User: The target is a putative conserved protein of the DUF497 family, from Pseudomonadota: MVAPTLRKLLAAFTFCMHNKLMNIDFDPAKDAANREKHGVALSEAENMEWDTLWAFPDERKHYGEERMVGFAYIGLRLYCVVYTDRADARRVISLRKANTREMKRYAEA

The starting binder is a nanobody, numbered sequentially along its chain: EVQLVESGGGLVQAGGSLRLSCAASGFTSPIIQMTWYRQAPGKEREWVAAINRLGKIGYADSVKGRFTISRDNSKNTVYLQMNSLKPEDTAVYYCNVDTLSSRGIFKDYWGQGTQVTVSS

Modelled complex:
């Protein structure tokens, strides 16, 4: 049995006090990397149309943690989100605009 | 209150068919996606098939062409038609339901599982 670190608890508390809309969190280092690589802040996932998400497991291996790849719209643009679900939050790992092949696959699914 | 009940499992000969059902009741939040997973002894849980709120469907490569997922909205029930069953399909099959509340809370639910055994 392993308790969360104080740092993780403080981050989750701060997020909840400022963001009451959804139980989404993310690692600040991952957010910085995502903004550098894709030009998208991970907080934009709060604007995603999650109720129509189309998702399946990420085939890439990660430390006993199951990651999901999902597609859903933010506004008029289809996005690809990578996330993992935890007991108290959906942890968003990456977020980017879907490419043309993915848009076609989504439309045909 | 919230209940997910899988049924339809059993023992079947290789090449045979089974139809699994997952009946969902007591949900007050919209269901985003309903998913079938399976787990064989000593192996990690495997995603099998899913159907989302828009009716979009996905299958694992290992079952594509043999399994068909469908939904009966009037009964809030999801089915998995399994044809051309192989011994490697032997597993406990689980239903998973992912929801999103009006307050923005994601929550998923698991059924108890139903055993499928395919003999050669």
């Amino acid at each position: 049995m392993v308790a969360p670190t104080l740092r993780k608890l403080l981050a989750a508390f701060t997020f909840c006090m400022h963001n009451k809309l959804m139980n989404i969190d993310f690692d600040p280092a991952k957010d910085a990397a995502n903004r550098e690589k894709h030009g998208v802040a991970l907080s934009e996932a709060e604007n995603m149309e999650w109720d129509t998400l189309w998702a399946f497991p990420d085939e890439r291996k990660h430390y006993g943690e199951e990651r999901m790849v999902g597609f859903a719209y933010i506004g008029l643009r289809l996005y690809c989100v990578v996330y993992t679900d935890r007991a108290d939050a959906r942890r968003v790992i990456s977020l980017r605009k879907a490419n043309t092949r993915e848009m076609k696959r989504y439309a045909e699914a | 209150e919230v209940q997910l009940v899988e049924s339809g499992g059993g023992l079947v000969q290789a090449g045979g068919s089974l139809r699994l059902s997952c009946a969902a009741s007591g949900f007050t939040s919209p269901i985003i996606q309903m998913t079938w997973y399976r787990q064989a002894p000593g192996k990690e849980r495997e995603w099998v098939a899913a159907i989302n709120r828009l009716g979009k469907i996905g299958y694992a490569d290992s079952v594509k062409g043999r399994f068909t997922i469908s939904r009966d909205n009037s009964k809030n029930t999801v089915y998995l038609q399994m044809n051309s069953l192989k011994p490697e399909d032997t597993a406990v099959y689980y239903c998973n339901v992912d929801t999103l509340s009006s307050r923005g809370i994601f929550k998923d639910y698991w059924g108890q599982g139903t055993q499928v055994t395919v003999s050669s």

Where does it sit?

Reply: It covers the target strand containing Trp54, Ala55 and Phe56, and reaches the loops around target Met22 and Trp50. Binder CDR2 lies by the strand, while CDR3 meets the loops and the target's charged Asp85 and Arg90. Every structure and binding outcome here is a computed prediction, not a measurement.

User: Each variant mutates the incumbent, the best binder so far. Should aspartate 108 to lysine be avoided?

Reply: No, it boosts predicted binding and becomes the incumbent. In CDR3, Asp108 has no lasting contact, whereas lysine forms a salt bridge with target Asp85. That pairing plausibly outweighs the nearby positive charge of target Arg90 and the loss of binder Asp98's bridge to it. Binder Tyr37 and the Ile57 backbone also gain hydrogen bonds, to target Glu66 and Trp54 respectively.

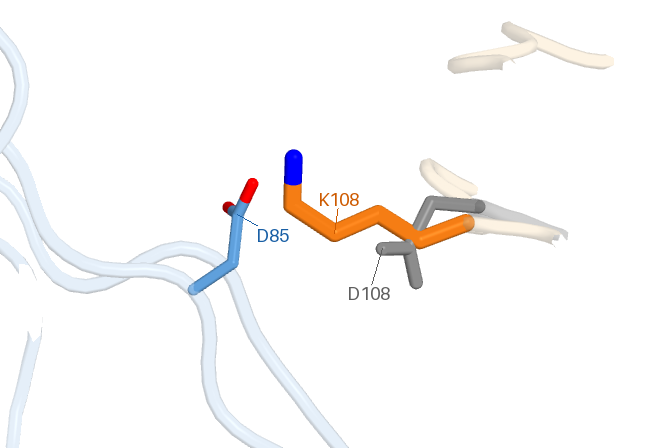
Aspartate 108 to lysine beside target Asp85, with the old side chain gray, the new one orange and target residues blue. Dashes in these pictures mark polar contacts in a single prediction; only those that persist from model to model count as bonds in the text.

User: True or false: with lysine 56 to leucine, predicted binding falls below the incumbent's.

Reply: True. Both side chains at this CDR2 position rest against target Trp54, Tyr106 and Ala109, but leucine cannot reproduce lysine's hydrogen bond to the Tyr106 backbone. The new bonds from binder Tyr37 and Ile57 also go, so the cost may be spread across the interface.

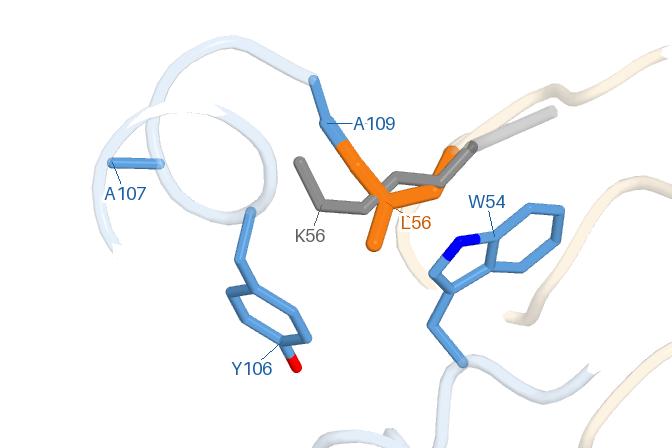
Lysine 56 to leucine, with target Trp54, Tyr106 and Ala109.

User: Does serine 102 to arginine retain, exceed or fall short of the incumbent's binding?

Reply: It is predicted to retain it, and the incumbent stays. Ser102 in CDR3 only grazes target Lys20, and arginine finds no regular partner.

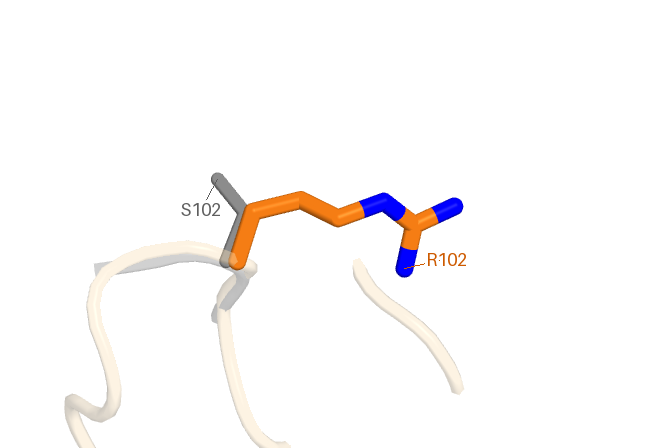
Serine 102 to arginine, with no target residue near enough to draw.

User: Rate phenylalanine 106 to aspartate: helps, hurts or neutral?

Reply: It hurts predicted binding badly. This CDR3 ring nestles among target Met22, Ile24, Trp50 and Arg90, while its backbone hydrogen-bonds to target Asn23. Aspartate keeps none of this, and the binder shifts position. A small charged group probably cannot replace a ring on such a largely nonpolar patch.

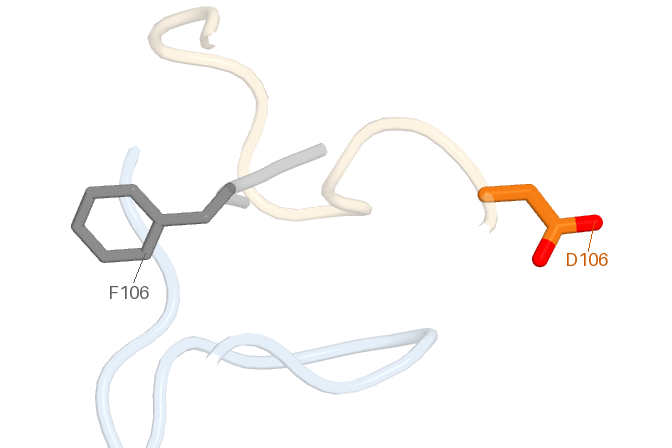
Phenylalanine 106 to aspartate, with the old binder overlaid on the new pose and no target residue near enough to draw.

User: What is the expected affinity change for lysine 56 to tryptophan?

Reply: A predicted decrease. Tryptophan touches target Trp54 and Tyr106 but loses Ala109 and the backbone hydrogen bond. As with leucine, binder Tyr37 and Ile57 lose their bonds, and added packing elsewhere apparently fails to compensate.

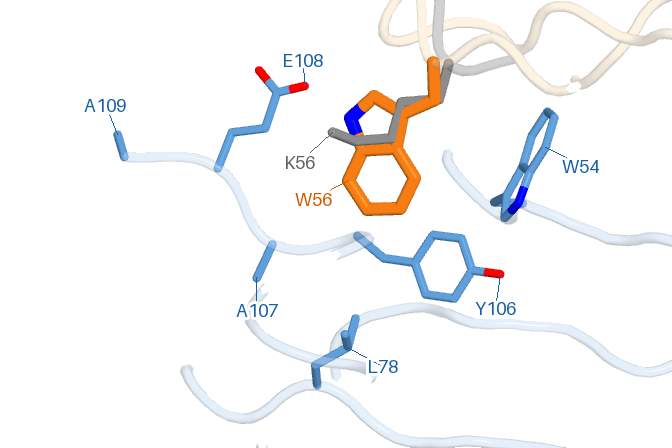
Lysine 56 to tryptophan, with target Trp54, Tyr106 and Ala109 among its neighbours.

User: Summarise the consequence of arginine 53 to tyrosine, leucine 54 to tyrosine and glycine 104 to aspartate.

Reply: Greatly reduced binding in the model. In CDR2, Tyr54 gains a hydrogen bond to target Asp51, but position 53 loses its salt bridge there. In CDR3, Asp104 loses glycine's backbone bond to target Asn23, and the binder moves. Glycine may allow a close approach that side chains obstruct, though no mutation here is isolated.

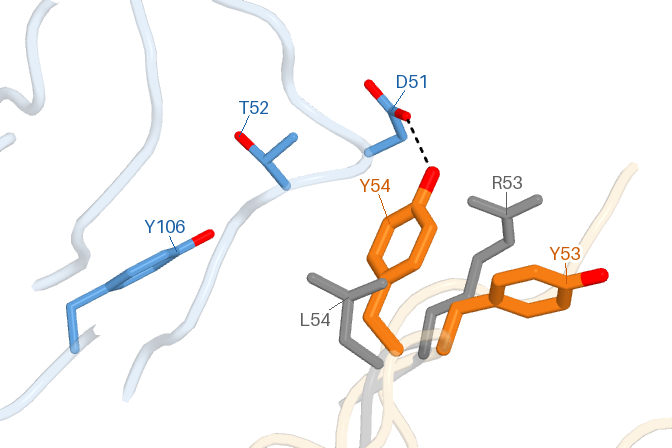
Leucine 54 to tyrosine and arginine 53 to tyrosine, with target Asp51 and Thr52.

User: Should the combination of arginine 53 to serine, glycine 104 to threonine and phenylalanine 106 to threonine be avoided?

Reply: Yes, predicted binding drops sharply. Ser53 trades the salt bridge for a hydrogen bond to target Asp51's backbone. Both CDR3 backbone bonds to target Asn23 vanish, Thr106 touches only target Arg90, and the pose changes. Losing the ring is a likely contributor, given the aspartate result.

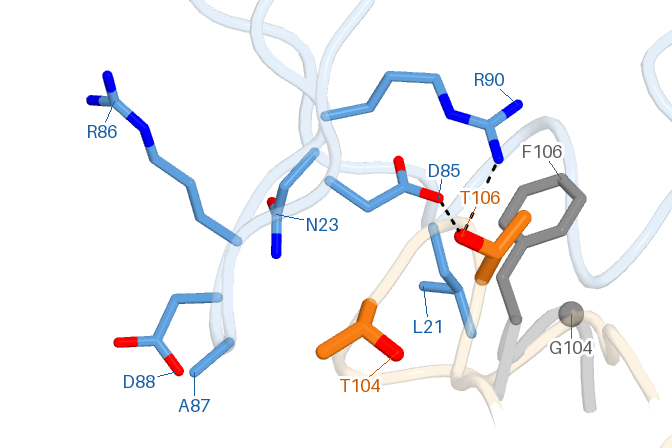
Phenylalanine 106 to threonine and glycine 104 to threonine, with target residues including Asn23 and Arg90.

User: True or false: asparagine 52 to aspartate, leucine 100 to lysine and lysine 108 to arginine together weaken predicted binding.

Reply: True. Asp52 in CDR2 loses asparagine's hydrogen bonds to the backbone of target Thr52 and Leu53, perhaps because a carboxylate cannot donate them. Lys100 in CDR3 still lies against target Met22 and Trp50, while Arg108 moves its salt bridge from target Asp85 to Glu66. Binder Arg53 also loses its bridge, so the blame cannot be assigned.

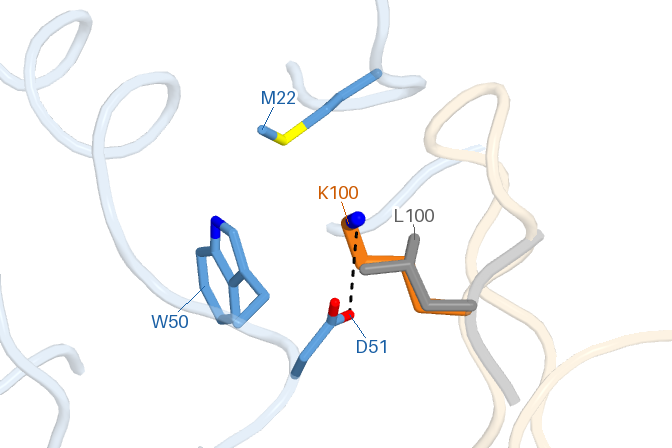
Leucine 100 to lysine, with target Met22, Trp50 and Asp51.

User: Does serine 102 to threonine match, beat or trail the incumbent?

Reply: It matches it in predicted binding and is not kept. Threonine gives up the faint touch on target Lys20 and gains nothing, again suggesting a peripheral position.

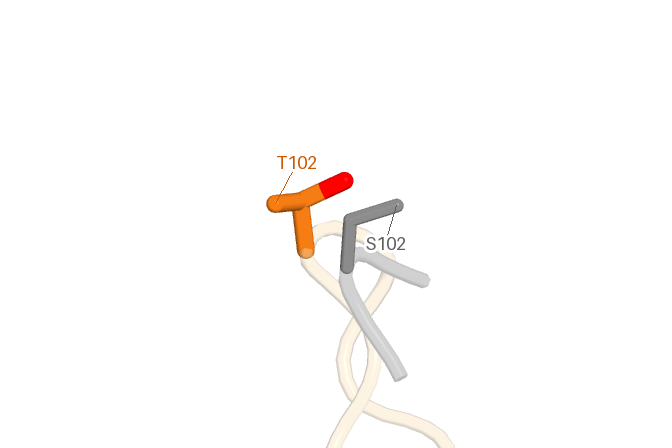
Serine 102 to threonine, with no target residue within drawing range.

User: How do arginine 53 to serine, leucine 54 to isoleucine and isoleucine 105 to tyrosine rate together?

Reply: Neutral in the prediction, so the incumbent stands. Ile54 preserves contact with target Thr52, and Tyr105 with target Asn23. Ser53 again swaps its salt bridge for a hydrogen bond, while binder Asp98 regains target Arg90. Since Ser53 is tolerated here, its earlier setback more likely comes from positions 104 and 106.

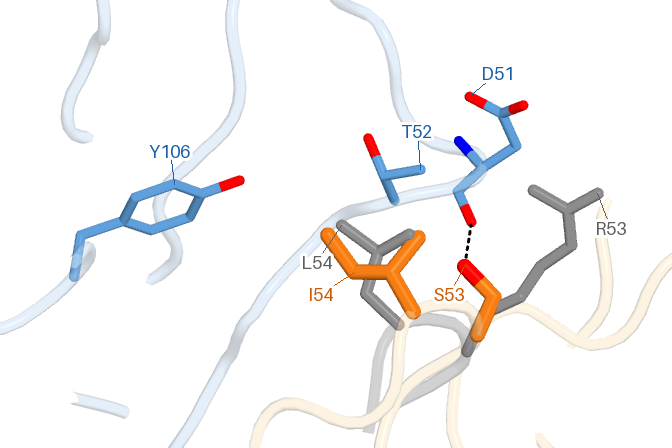
Leucine 54 to isoleucine and arginine 53 to serine, with target Asp51 and Thr52.

User: What affinity change is expected from lysine 56 to glycine, isoleucine 57 to methionine and serine 102 to glutamate?

Reply: The model gives a decrease. Gly56 only skims target Trp54 and Ala109 and loses Tyr106. Met57 keeps the backbone bond to target Trp54, and Glu102 merely brushes target Lys20. Binder Gln33 and Asn52 each lose a bond to the target backbone. Removing the side chain at 56 is the likeliest cause, though unproven.

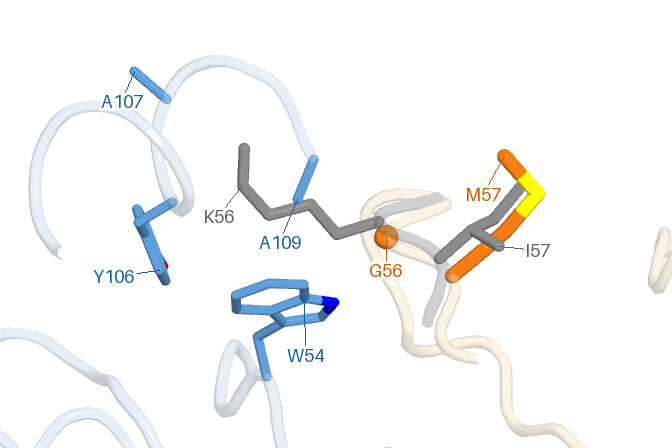
Lysine 56 to glycine and isoleucine 57 to methionine, with target Trp54, Tyr106 and Ala109.

User: Sum up the effect of isoleucine 57 to tryptophan.

Reply: Predicted binding is essentially unaltered, and the mutation is not adopted. The bond to target Trp54 survives, as it uses the binder's backbone. The ring adds contact with target Ala109 to no evident benefit.

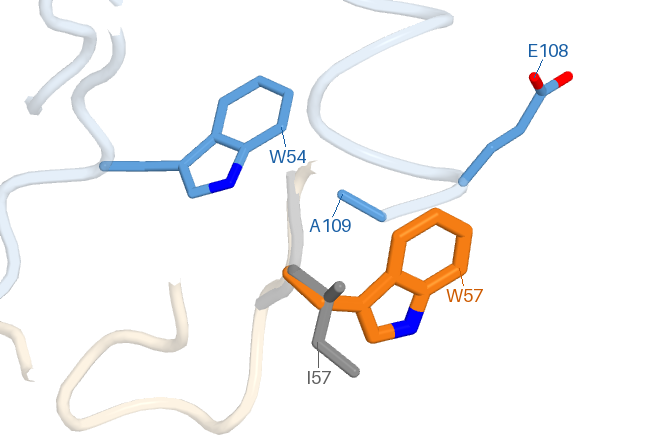
Isoleucine 57 to tryptophan, with target Trp54, Glu108 and Ala109.

User: Is asparagine 52 to isoleucine one to avoid?

Reply: Yes, modelled binding drops. Isoleucine leans on target Leu53 but cannot replace the hydrogen bonds to the Thr52 and Leu53 backbone. Binder Gln33 and Gly104 lose their bonds too. Together with the aspartate variant, this suggests that the amide matters.

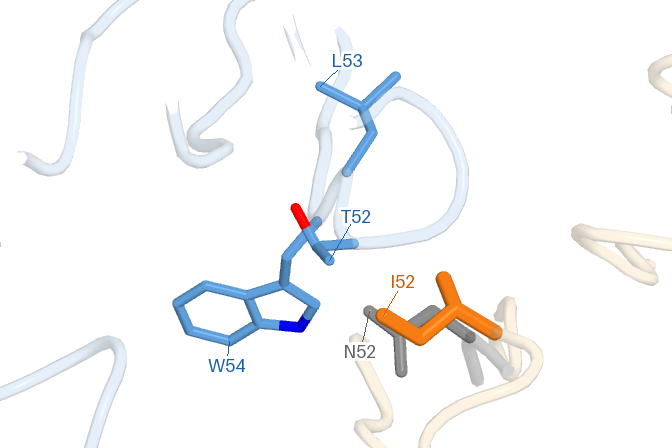
Asparagine 52 to isoleucine, with target Thr52, Leu53 and Trp54.

User: True or false: proline 30 to lysine, lysine 56 to leucine and glycine 58 to alanine together lower predicted binding.

Reply: False; it improves, and this variant becomes the incumbent. Pro30 in CDR1 has no lasting contact, whereas Lys30 forms a salt bridge with target Asp51 as binder Arg53 loses its own. Gly58 in CDR2 scarcely reaches target Trp54, but alanine's methyl group meets both Trp54 and Phe56. Binder Asp98 also regains its bridge to target Arg90.

Leu56 keeps lysine's packing without its hydrogen bond. Since it is unfavorable alone, the gain probably comes from Lys30, Ala58 or the way all three combine.

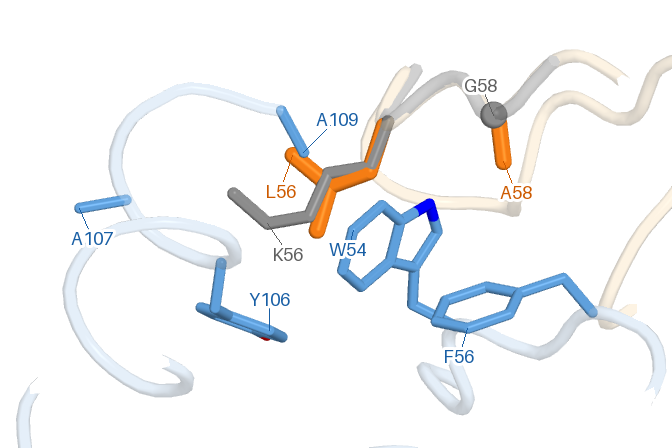
Lysine 56 to leucine and glycine 58 to alanine, with target Trp54, Phe56, Tyr106 and Ala109.

User: Does arginine 103 to glycine retain, exceed or fall short of this incumbent's binding?

Reply: It retains it in the model and is not carried forward. Arg103 in CDR3 has no stable partner, so there seems little to lose, and glycine just grazes target Leu21.

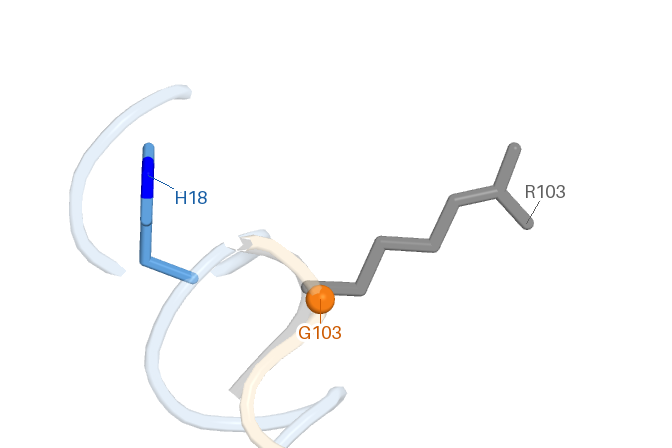
Arginine 103 to glycine, with target His18.

User: Rate lysine 30 to arginine, arginine 103 to glycine and lysine 107 to alanine together.

Reply: Predicted neutral, leaving the incumbent in place. Arg30 preserves the salt bridge to target Asp51, suggesting either positive residue serves. Gly103 again skims target Leu21, and position 107 makes no lasting contact either way. Binder Phe106 loses its backbone bond to target Asn23 at no apparent cost.

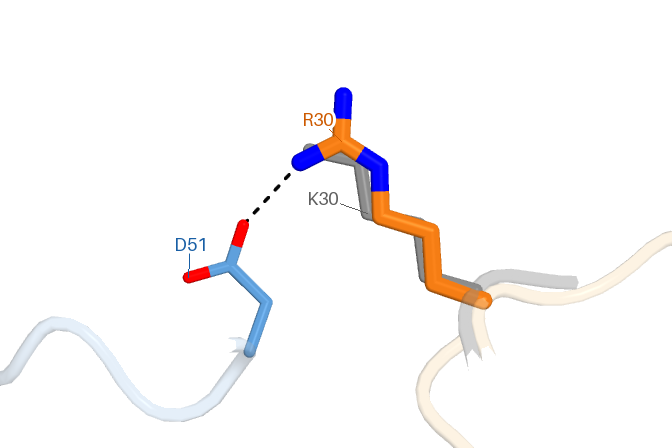
Lysine 30 to arginine, with target Asp51.

User: What is the expected affinity change for glutamine 33 to methionine, leucine 56 to valine and isoleucine 105 to serine?

Reply: A large predicted decrease. Met33 in CDR1 touches target Trp54 and Ala55 but loses glutamine's hydrogen bond to the Ala55 backbone. The shorter Val56 misses target Ala109, and Ser105 exchanges packing for a hydrogen bond with target Asn23. Binder Ile32 and Tyr37 also lose contacts, so several losses may add up.

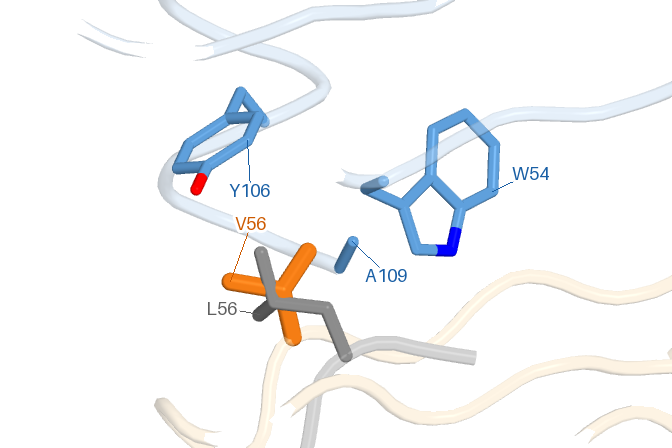
Leucine 56 to valine, with target Trp54, Tyr106 and Ala109.

User: Summarise the consequence of leucine 56 to isoleucine, aspartate 98 to asparagine and arginine 103 to leucine.

Reply: Much weaker predicted binding. Ile56 keeps leucine's partners, and Leu103 only brushes target Lys20 to Met22. Asn98 loses the salt bridge with target Arg90, and binder Ile57 its backbone bond. An earlier incumbent manages without that bridge, so the contacts do not fully explain the size of the drop.

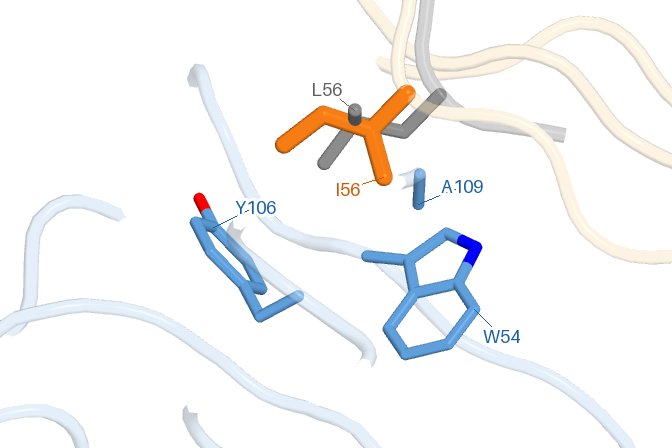
Leucine 56 to isoleucine, with target Trp54, Tyr106 and Ala109.

User: Which design comes out best overall?

Reply: The one carrying Lys30, Leu56, Ala58 and Lys108, which is predicted to bind far better than the start: EVQLVESGGGLVQAGGSLRLSCAASGFTSKIIQMTWYRQAPGKEREWVAAINRLGLIAYADSVKGRFTISRDNSKNTVYLQMNSLKPEDTAVYYCNVDTLSSRGIFKKYWGQGTQVTVSS

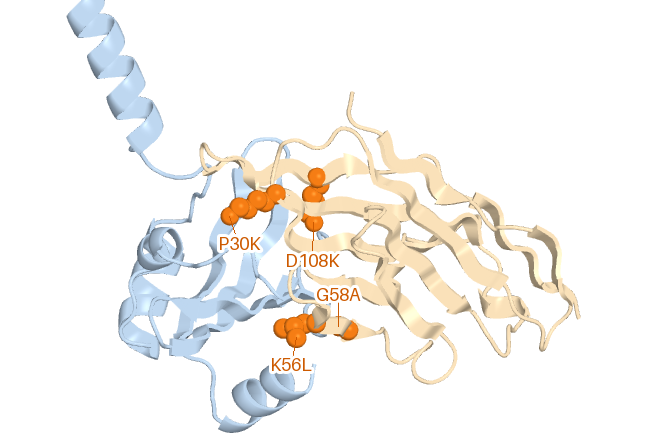
The final complex, with the target pale blue, the binder pale orange and side chains that differ from the start as orange spheres.

User: What does this target want from a binder?

Reply: The predictions favor Phe106 against the patch around target Met22, Ile24 and Trp50, with Leu100 alongside and Gly104 bonded to target Asn23. They favor amides at binder positions 52 and 33, where hydrogen bonds reach the target backbone.

Charge pairing is favored too: lysine at 108 for target Asp85 and, less certainly, lysine or arginine at 30 for target Asp51 and aspartate at 98 for target Arg90. Position 56 appears to need a side chain spanning target Trp54, Tyr106 and Ala109, either lysine or, when accompanied by Lys30 and Ala58, leucine.

Binder positions 57, 102, 103 and 107 look tolerant but offer no predicted gain. The predictions argue against small polar residues at 106, losing the amide at 52 and tryptophan at 56, and more tentatively against any side chain at 104.